Researcher: How does the starting design sit on the target, the bacterial YfhL family 4Fe-4S dicluster ferredoxin?

Target: MALKITDTCINCDVCEPVCPNDAIYEGELIYEIDPKLCTECVGHFDKPQCQVVCPVECIPWDDDYQETQEELMAKSKRLQEERDAQDKEHDKEQDEDDD

Starting antibody Fv: VH: QVQLVQSGAEVKKPGSSVKVSCKASGGTFSYFVISWVRQAPGQGLEWMGWIIALGGITNYAQKFQGRVIITADESSNTAYMELNSLKSEDTAVYYCAKVPPRSSSGGPRLSRRLLDIWGQGTMVTVSS VL: DIVLTQTPLSLPVSLGDQASISCRSSQSLLYYDGNNLLHWYLQKPGQSPKLLIYKASNRVSGVPDRFSGSGSGTDFTLKISRVEAEDLGVYFCSQAGRNYKFTFGAGTKLELK

Structure prediction before any mutation:
Amino acid sequence: MALKITDTCINCDVCEPVCPNDAIYEGELIYEIDPKLCTECVGHFDKPQCQVVCPVECIPWDDDYQETQEELMAKSKRLQEERDAQDKEHDKEQDEDDD
Amino acid sequence: QVQLVQSGAEVKKPGSSVKVSCKASGGTFSYFVISWVRQAPGQGLEWMGWIIALGGITNYAQKFQGRVIITADESSNTAYMELNSLKSEDTAVYYCAKVPPRSSSGGPRLSRRLLDIWGQGTMVTVSS
Amino acid sequence: DIVLTQTPLSLPVSLGDQASISCRSSQSLLYYDGNNLLHWYLQKPGQSPKLLIYKASNRVSGVPDRFSGSGSGTDFTLKISRVEAEDLGVYFCSQAGRNYKFTFGAGTKLELK
Repeated sequence: MALKITDTCINCDVCEPVCPNDAIYEGELIYEIDPKLCTECVGHFDKPQCQVVCPVECIPWDDDYQETQEELMAKSKRLQEERDAQDKEHDKEQDEDDD
Repeated sequence: QVQLVQSGAEVKKPGSSVKVSCKASGGTFSYFVISWVRQAPGQGLEWMGWIIALGGITNYAQKFQGRVIITADESSNTAYMELNSLKSEDTAVYYCAKVPPRSSSGGPRLSRRLLDIWGQGTMVTVSS
Repeated sequence: DIVLTQTPLSLPVSLGDQASISCRSSQSLLYYDGNNLLHWYLQKPGQSPKLLIYKASNRVSGVPDRFSGSGSGTDFTLKISRVEAEDLGVYFCSQAGRNYKFTFGAGTKLELK
């Protein structure tokens, strides 16, 4: 299951840098989690690091995004493969016509 | 208003260790992300790692993984960087620097993905 | 890791010249909020680096308007319209867009001919 940040967030900034997949971003009022990028830290840590650091415990599991341990591990591997591919093929994005 | 003040210069022998301190004043130290960046004489900037003081969460550059230990003491508002197994190529100025907060009190909204306040630097010389 | 390539590494000038410094990133620095998270620092001799330009084109308060930053995606430029003596030093581009892993360009030394 992906994680979510609730409206009791105090914007203390500490959860954002600990996400191994850069899934946490600045929302309009509070920090938010992209469920397409959240692996619950499977593949990196035993526990979600954003939950560990949150001083007000405002980061529960999101029941709308239920995923098995096997699905989360596969997701983690896919995200890592995409990062590795970006590192190798970046030169082809050097176009003059960026809109 | 936030200031970072570092410990003084050190001369070390190869194979020894150094521990540099970085004391913060102003702001809420527990929420700071403190980075350590070094600069060898006449060279560029090299990121070593960072710490979130709350919880002691670290991220190290791969080059320094296994040799660097970054810690924080919330009671004294001080971060530390320890570099082990020193070599002559570790001779450098070592800086601490912090990430700006999401909300900028009284100032422009900077990105959090930069270093806005830097310490004065600590020269570490490694020689026989 | 995201590699930043600065050119030139040394830029000799006369006072009053226009200067232009390039920074090229190995990956796009366009962030989810539409900003390009590429920043410029100036390090004067004997000093710590100081933030000069943030988010590609925004001057920090107190930075003269002769400094301008531009670019997007992977290609960025810092320009100084009329170099003054106080502008001499080393210019670095920087980013931390993936997992707060900071990388820096190698630096461009702006120096008198």

Modeller: The structures and outcomes here all come from a structural model and remain unverified predictions. H: and L: mark the antibody's heavy and light chains, unprefixed residues are the target's, and numbering is sequential along each chain.

CDR-H1 and CDR-H2 lie against a nonpolar patch around V14, P17 and V18. CDR-H3 faces the acidic D13, E16, D22 and E26. The light chain runs from E16 and P17 across to the helix bearing R83, D87 and H90. This design is the running best to begin with.

Researcher: Suppose H:Y31W is introduced. What happens to binding?

Modeller: Predicted binding decreases. The CDR-H1 tyrosine rests against C12 and V14 in a target loop. With tryptophan, the model finds no reliable pose, so the contacts cannot tell us why.

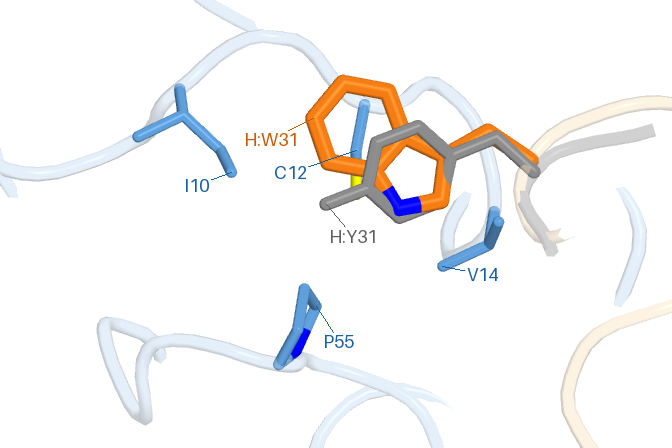
H:Y31W near target C12 and V14, with the old side chain gray, the new one orange and target residues blue. In every panel, a dashed line is a polar contact in that particular model; only those that persist from model to model count as bonds in the text.

Researcher: Does the H:R102K variant enhance binding?

Modeller: No, it reduces predicted binding. This CDR-H3 arginine forms a salt bridge with E26, hydrogen bonds to N11 and the G27 backbone, and lies against target Y31. Lysine leaves the pose uncertain. It keeps the charge, but probably cannot replace the flat guanidinium group, which donates hydrogen bonds in several directions.

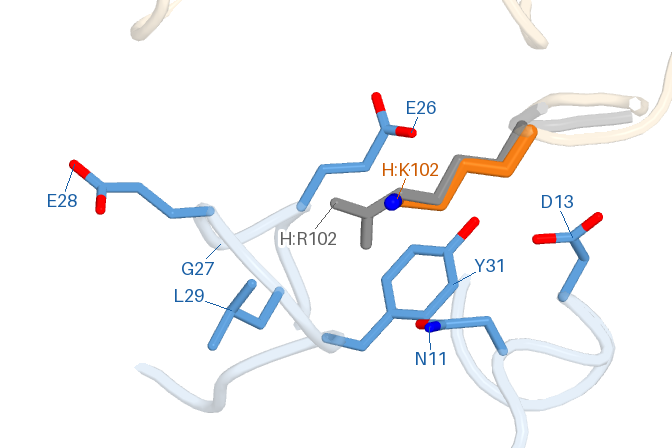
H:R102K with target N11, D13, E26, G27 and Y31.

Researcher: Is binding impaired by H:V33N?

Modeller: Not at all; it's predicted to be enhanced, and this becomes the running best. Valine and asparagine alike only graze P17 from CDR-H1. Elsewhere, H:R112 gains packing against E16, while L:N99 loses its hydrogen bond to the P20 backbone. The benefit may be indirect, as the local contacts don't explain it.

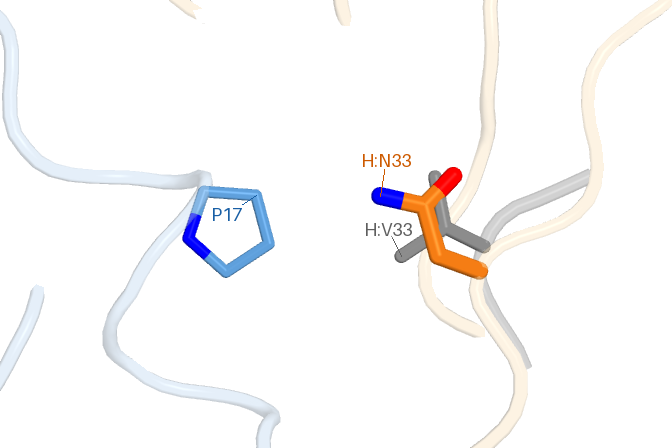
H:V33N beside target P17.

Researcher: Does L:G97R improve binding?

Modeller: Yes, in the prediction, so it joins H:V33N in the running best. This CDR-L3 position hardly reaches D22 before or after. Nearby, L:N99 gains hydrogen bonds to the C19 and P20 backbone, although L:R98 comes close to the like-charged R83. Replacing a flexible glycine may steady the loop, and extra positive charge may suit this acidic target.

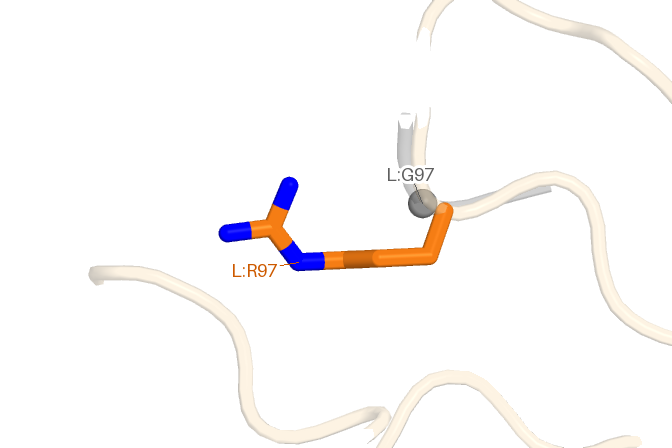
L:G97R, with no target residue near enough to draw.

Researcher: What happens to binding with H:R109W?

Modeller: Predicted binding stays put, and the running best stands. The CDR-H3 arginine has a salt bridge with E26, whereas tryptophan makes no lasting target contact. That bridge seems dispensable, perhaps because H:R102 also lies against E26.

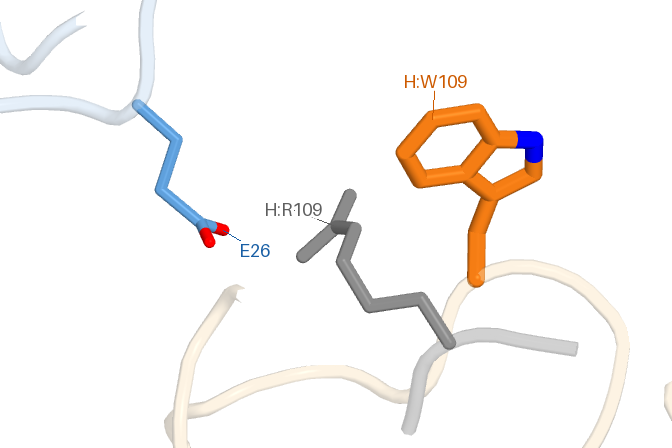
H:R109W with target E26.

Researcher: Does the H:Y31R variant enhance binding?

Modeller: No, it's expected to reduce binding. Arginine keeps the tyrosine's contact with C12 but misses V14, and L:N99 loses its bond to the C19 backbone. A flexible, charged side chain probably covers this nonpolar spot less well than an aromatic ring.

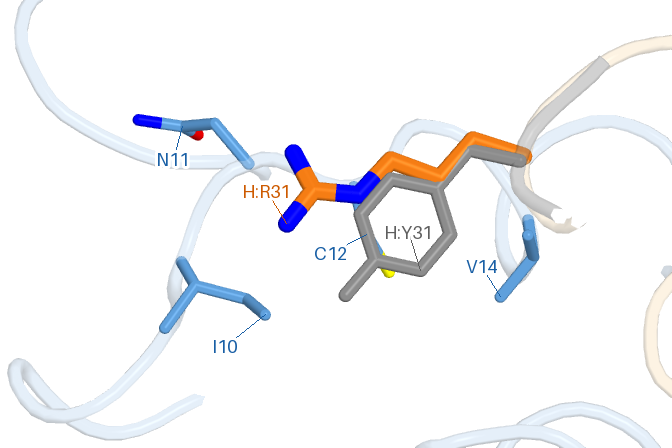
H:Y31R with target I10, N11, C12 and V14.

Researcher: Is binding impaired by H:R102E?

Modeller: Yes, predicted binding is severely impaired. Arginine's network around N11, D13, E26 and G27 gives way to an unreliable pose. Glutamate cannot donate those side-chain hydrogen bonds, and its charge probably repels D13 and E26. Since lysine also falls short, both charge and shape seem to matter.

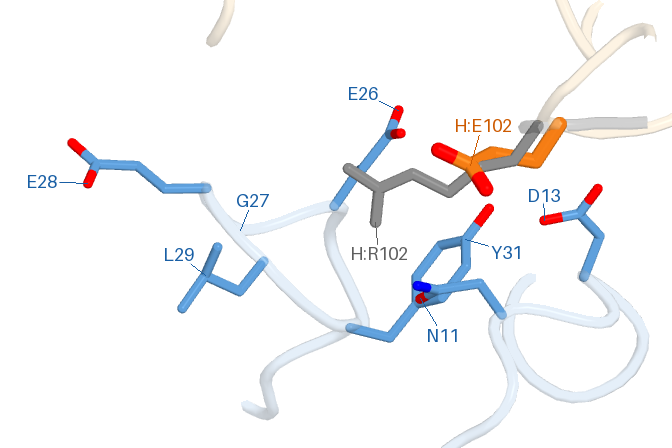
H:R102E with target N11, D13, E26, G27 and Y31.

Researcher: Does H:R112K improve binding?

Modeller: No, it makes predicted binding worse. This CDR-H3 arginine forms salt bridges with D13 and E16 and hydrogen bonds to target Y31. Lysine keeps only the packing against D13, and L:N99 also loses a hydrogen bond to R83. Arginine's longer reach and forked tip probably let it span acids that lysine cannot.

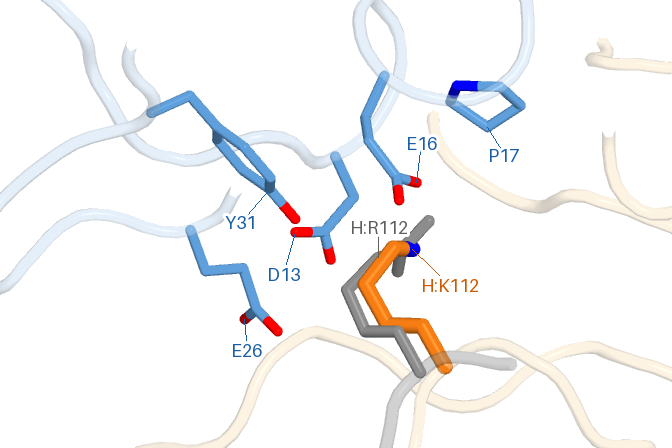
H:R112K with target D13, E16 and Y31.

Researcher: Say L:Y100H goes in. What happens to binding?

Modeller: Modelled binding decreases. The CDR-L3 tyrosine lies against E16 and P17 in a target helix and hydrogen bonds to E16. Histidine keeps only the packing. L:R98 gains a hydrogen bond to Q86, but H:R112 loses its bond to target Y31, and L:N99 its bonds to C19 and P20. The smaller, more polar ring may sit less well here, unsettling its neighbours.

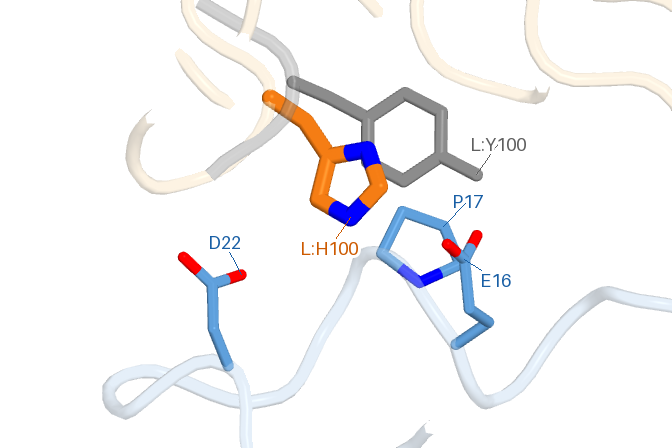
L:Y100H with target E16, P17 and D22.

Researcher: Does the H:I52S variant enhance binding?

Modeller: No, it sharply reduces predicted binding. Isoleucine in CDR-H2 nestles against V14 and P17, and with serine no dependable pose emerges. A small polar residue presumably leaves a gap in this hydrophobic patch.

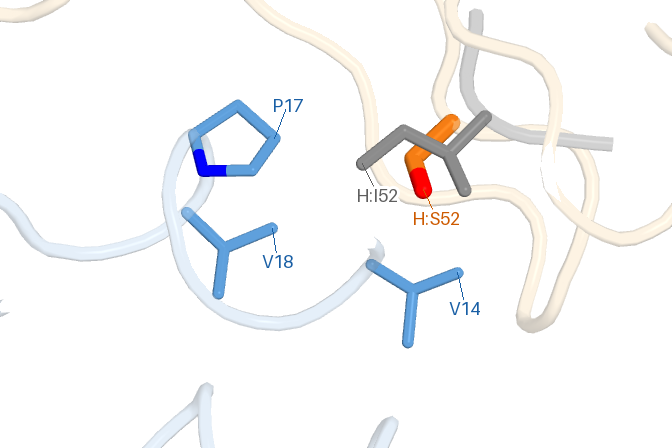
H:I52S with target V14, P17 and V18.

Researcher: Is binding impaired by L:Q27H?

Modeller: No, predicted binding is preserved, though the substitution isn't carried forward. Histidine keeps the CDR-L1 glutamine's hydrogen bond to D87 and adds packing against H90, while L:N99 loses its bond to C19. Either polar side chain seems to serve against this helix.

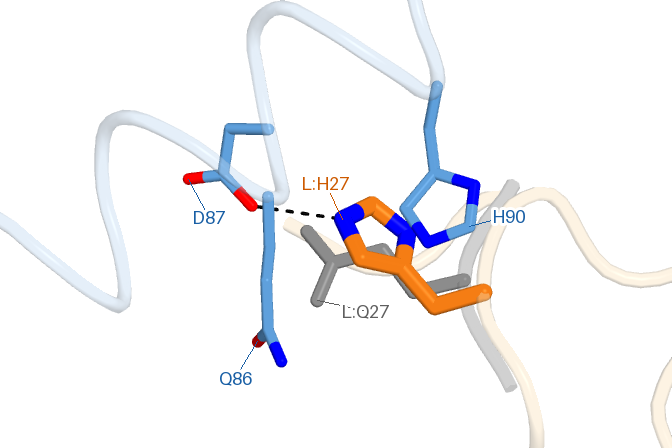
L:Q27H with target Q86, D87 and H90.

Researcher: Does L:Y100S improve binding?

Modeller: No, it makes predicted binding far worse. Tyrosine's contacts with E16 and P17 are replaced by a pose the model cannot settle. Serine has a hydroxyl but no ring and little reach, which suggests that the ring's bulk matters.

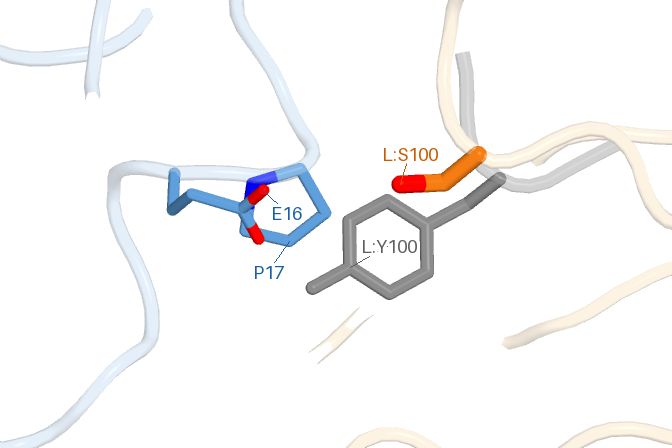
L:Y100S with target E16 and P17.

Researcher: And what happens to binding with H:Y31V?

Modeller: It's predicted to decrease. Valine still touches V14 but loses C12, the reverse of arginine. Being hydrophobic is apparently insufficient: the side chain probably needs enough breadth to cover both.

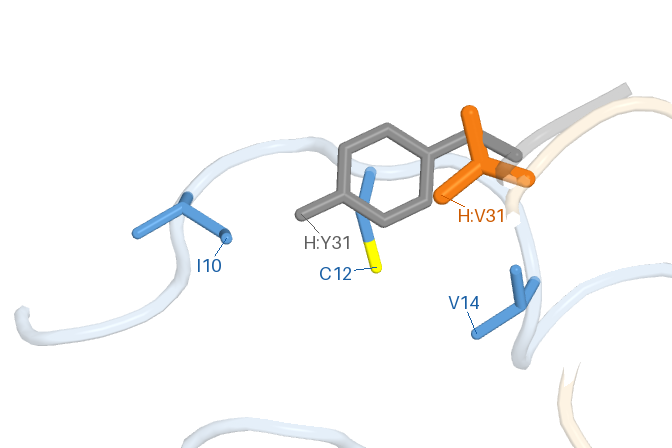
H:Y31V with target I10, C12 and V14.

Researcher: Does the L:N99K variant enhance binding?

Modeller: No, it reduces computed binding. The CDR-L3 asparagine hydrogen bonds to R83 and the backbone of C19 and P20. Lysine retains only the main-chain bond to D22, although L:D1 in the framework gains a backbone hydrogen bond with D87. A compact amide both donates and accepts hydrogen bonds, which probably suits this spot better than a long cation beside R83.

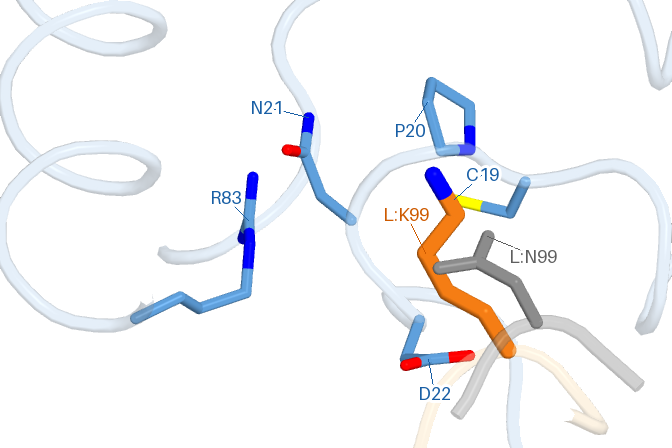
L:N99K with target C19, P20, D22 and R83.

Researcher: Is binding impaired by L:Y100F?

Modeller: Not at all; the prediction is enhanced binding, and the substitution enters the running best. Phenylalanine gives up the hydrogen bond to E16 but keeps the packing against E16 and P17. Taken with histidine and serine, this points to a large nonpolar ring as the useful feature. Tyrosine's hydrogen bond may not repay the cost of taking its hydroxyl out of water.

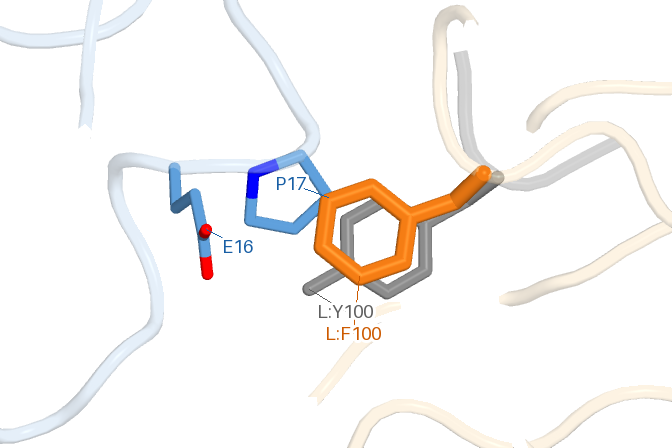
L:Y100F with target E16 and P17.

Researcher: Does H:Y31W improve binding now that H:V33N + L:G97R + L:Y100F are present?

Modeller: No, it's roughly neutral in the model, so tyrosine stays. Tryptophan covers C12 and V14, as tyrosine does, and also reaches I10. A broad aromatic ring can apparently fit here. Its poorer showing in the starting design suggests that context matters, though no single substitution can be credited with the difference.

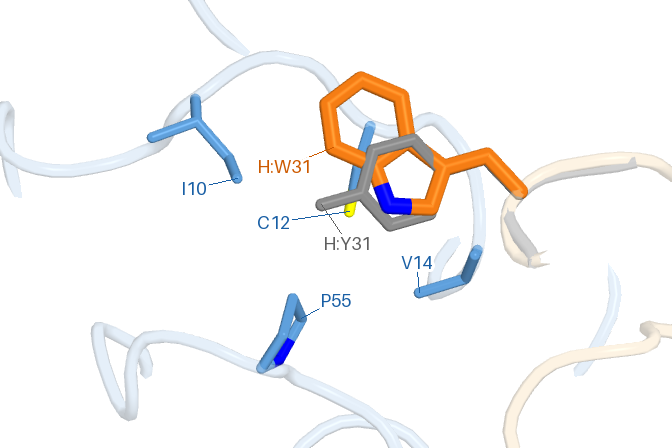
H:Y31W with target I10, C12, V14 and P55.

Researcher: Suppose H:S104K is introduced. What happens to binding?

Modeller: Predicted binding stays put, as does the running best. Neither serine nor lysine makes a persistent target contact from this CDR-H3 position. Added positive charge evidently doesn't help everywhere, even against an acidic target.

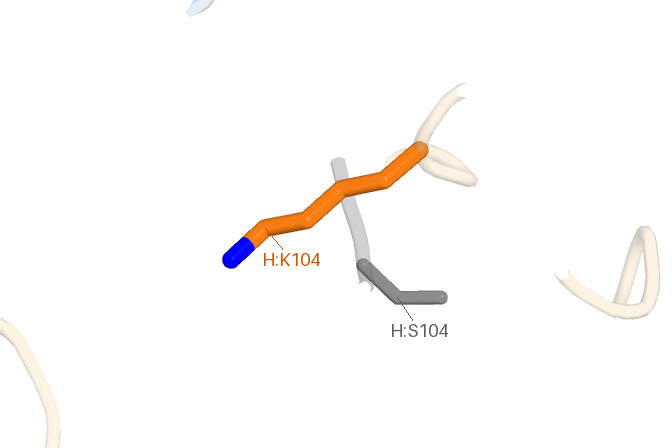
H:S104K, with the old binder laid onto the new pose and no target residue near enough to draw.

Researcher: Which design comes out best overall?

Modeller: The one carrying H:V33N + L:G97R + L:Y100F. It is predicted to bind far better than the start, with moderate confidence in its interface.

Final design: VH: QVQLVQSGAEVKKPGSSVKVSCKASGGTFSYFNISWVRQAPGQGLEWMGWIIALGGITNYAQKFQGRVIITADESSNTAYMELNSLKSEDTAVYYCAKVPPRSSSGGPRLSRRLLDIWGQGTMVTVSS VL: DIVLTQTPLSLPVSLGDQASISCRSSQSLLYYDGNNLLHWYLQKPGQSPKLLIYKASNRVSGVPDRFSGSGSGTDFTLKISRVEAEDLGVYFCSQARRNFKFTFGAGTKLELK

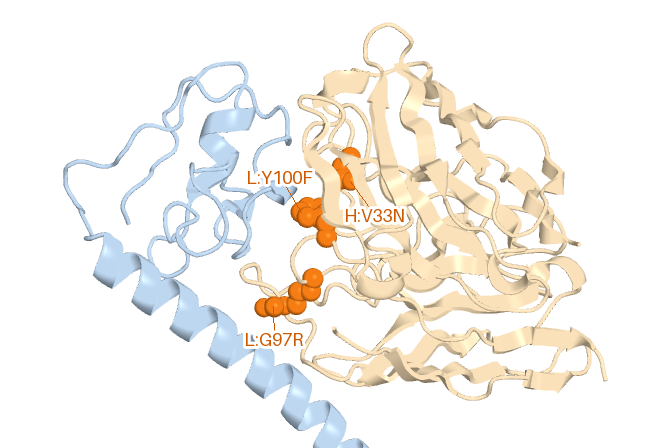
The whole final complex, with the target pale blue, the binder pale orange and side chains that differ from the start as orange spheres.

Researcher: So what does this target want from a binder?

Modeller: The predictions favor nonpolar cover over C12, V14 and P17: an aromatic ring at H:31, isoleucine at H:52 and phenylalanine at L:100. H:W50, H:L54 and H:I57 extend that surface, though no variant tests them.

The acidic region around D13, E16 and E26 favors arginine specifically at H:102 and H:112. Asparagine at L:99 suits the C19 and P20 backbone and R83. Asparagine at H:33 and arginine at L:97 are favored too, despite making little direct contact, while L:27, H:104 and H:109 tolerate the substitutions tried.

The predictions argue against small or strongly polar side chains on the nonpolar patch, negative charge at H:102, and lysine in place of H:R102, H:R112 or L:N99.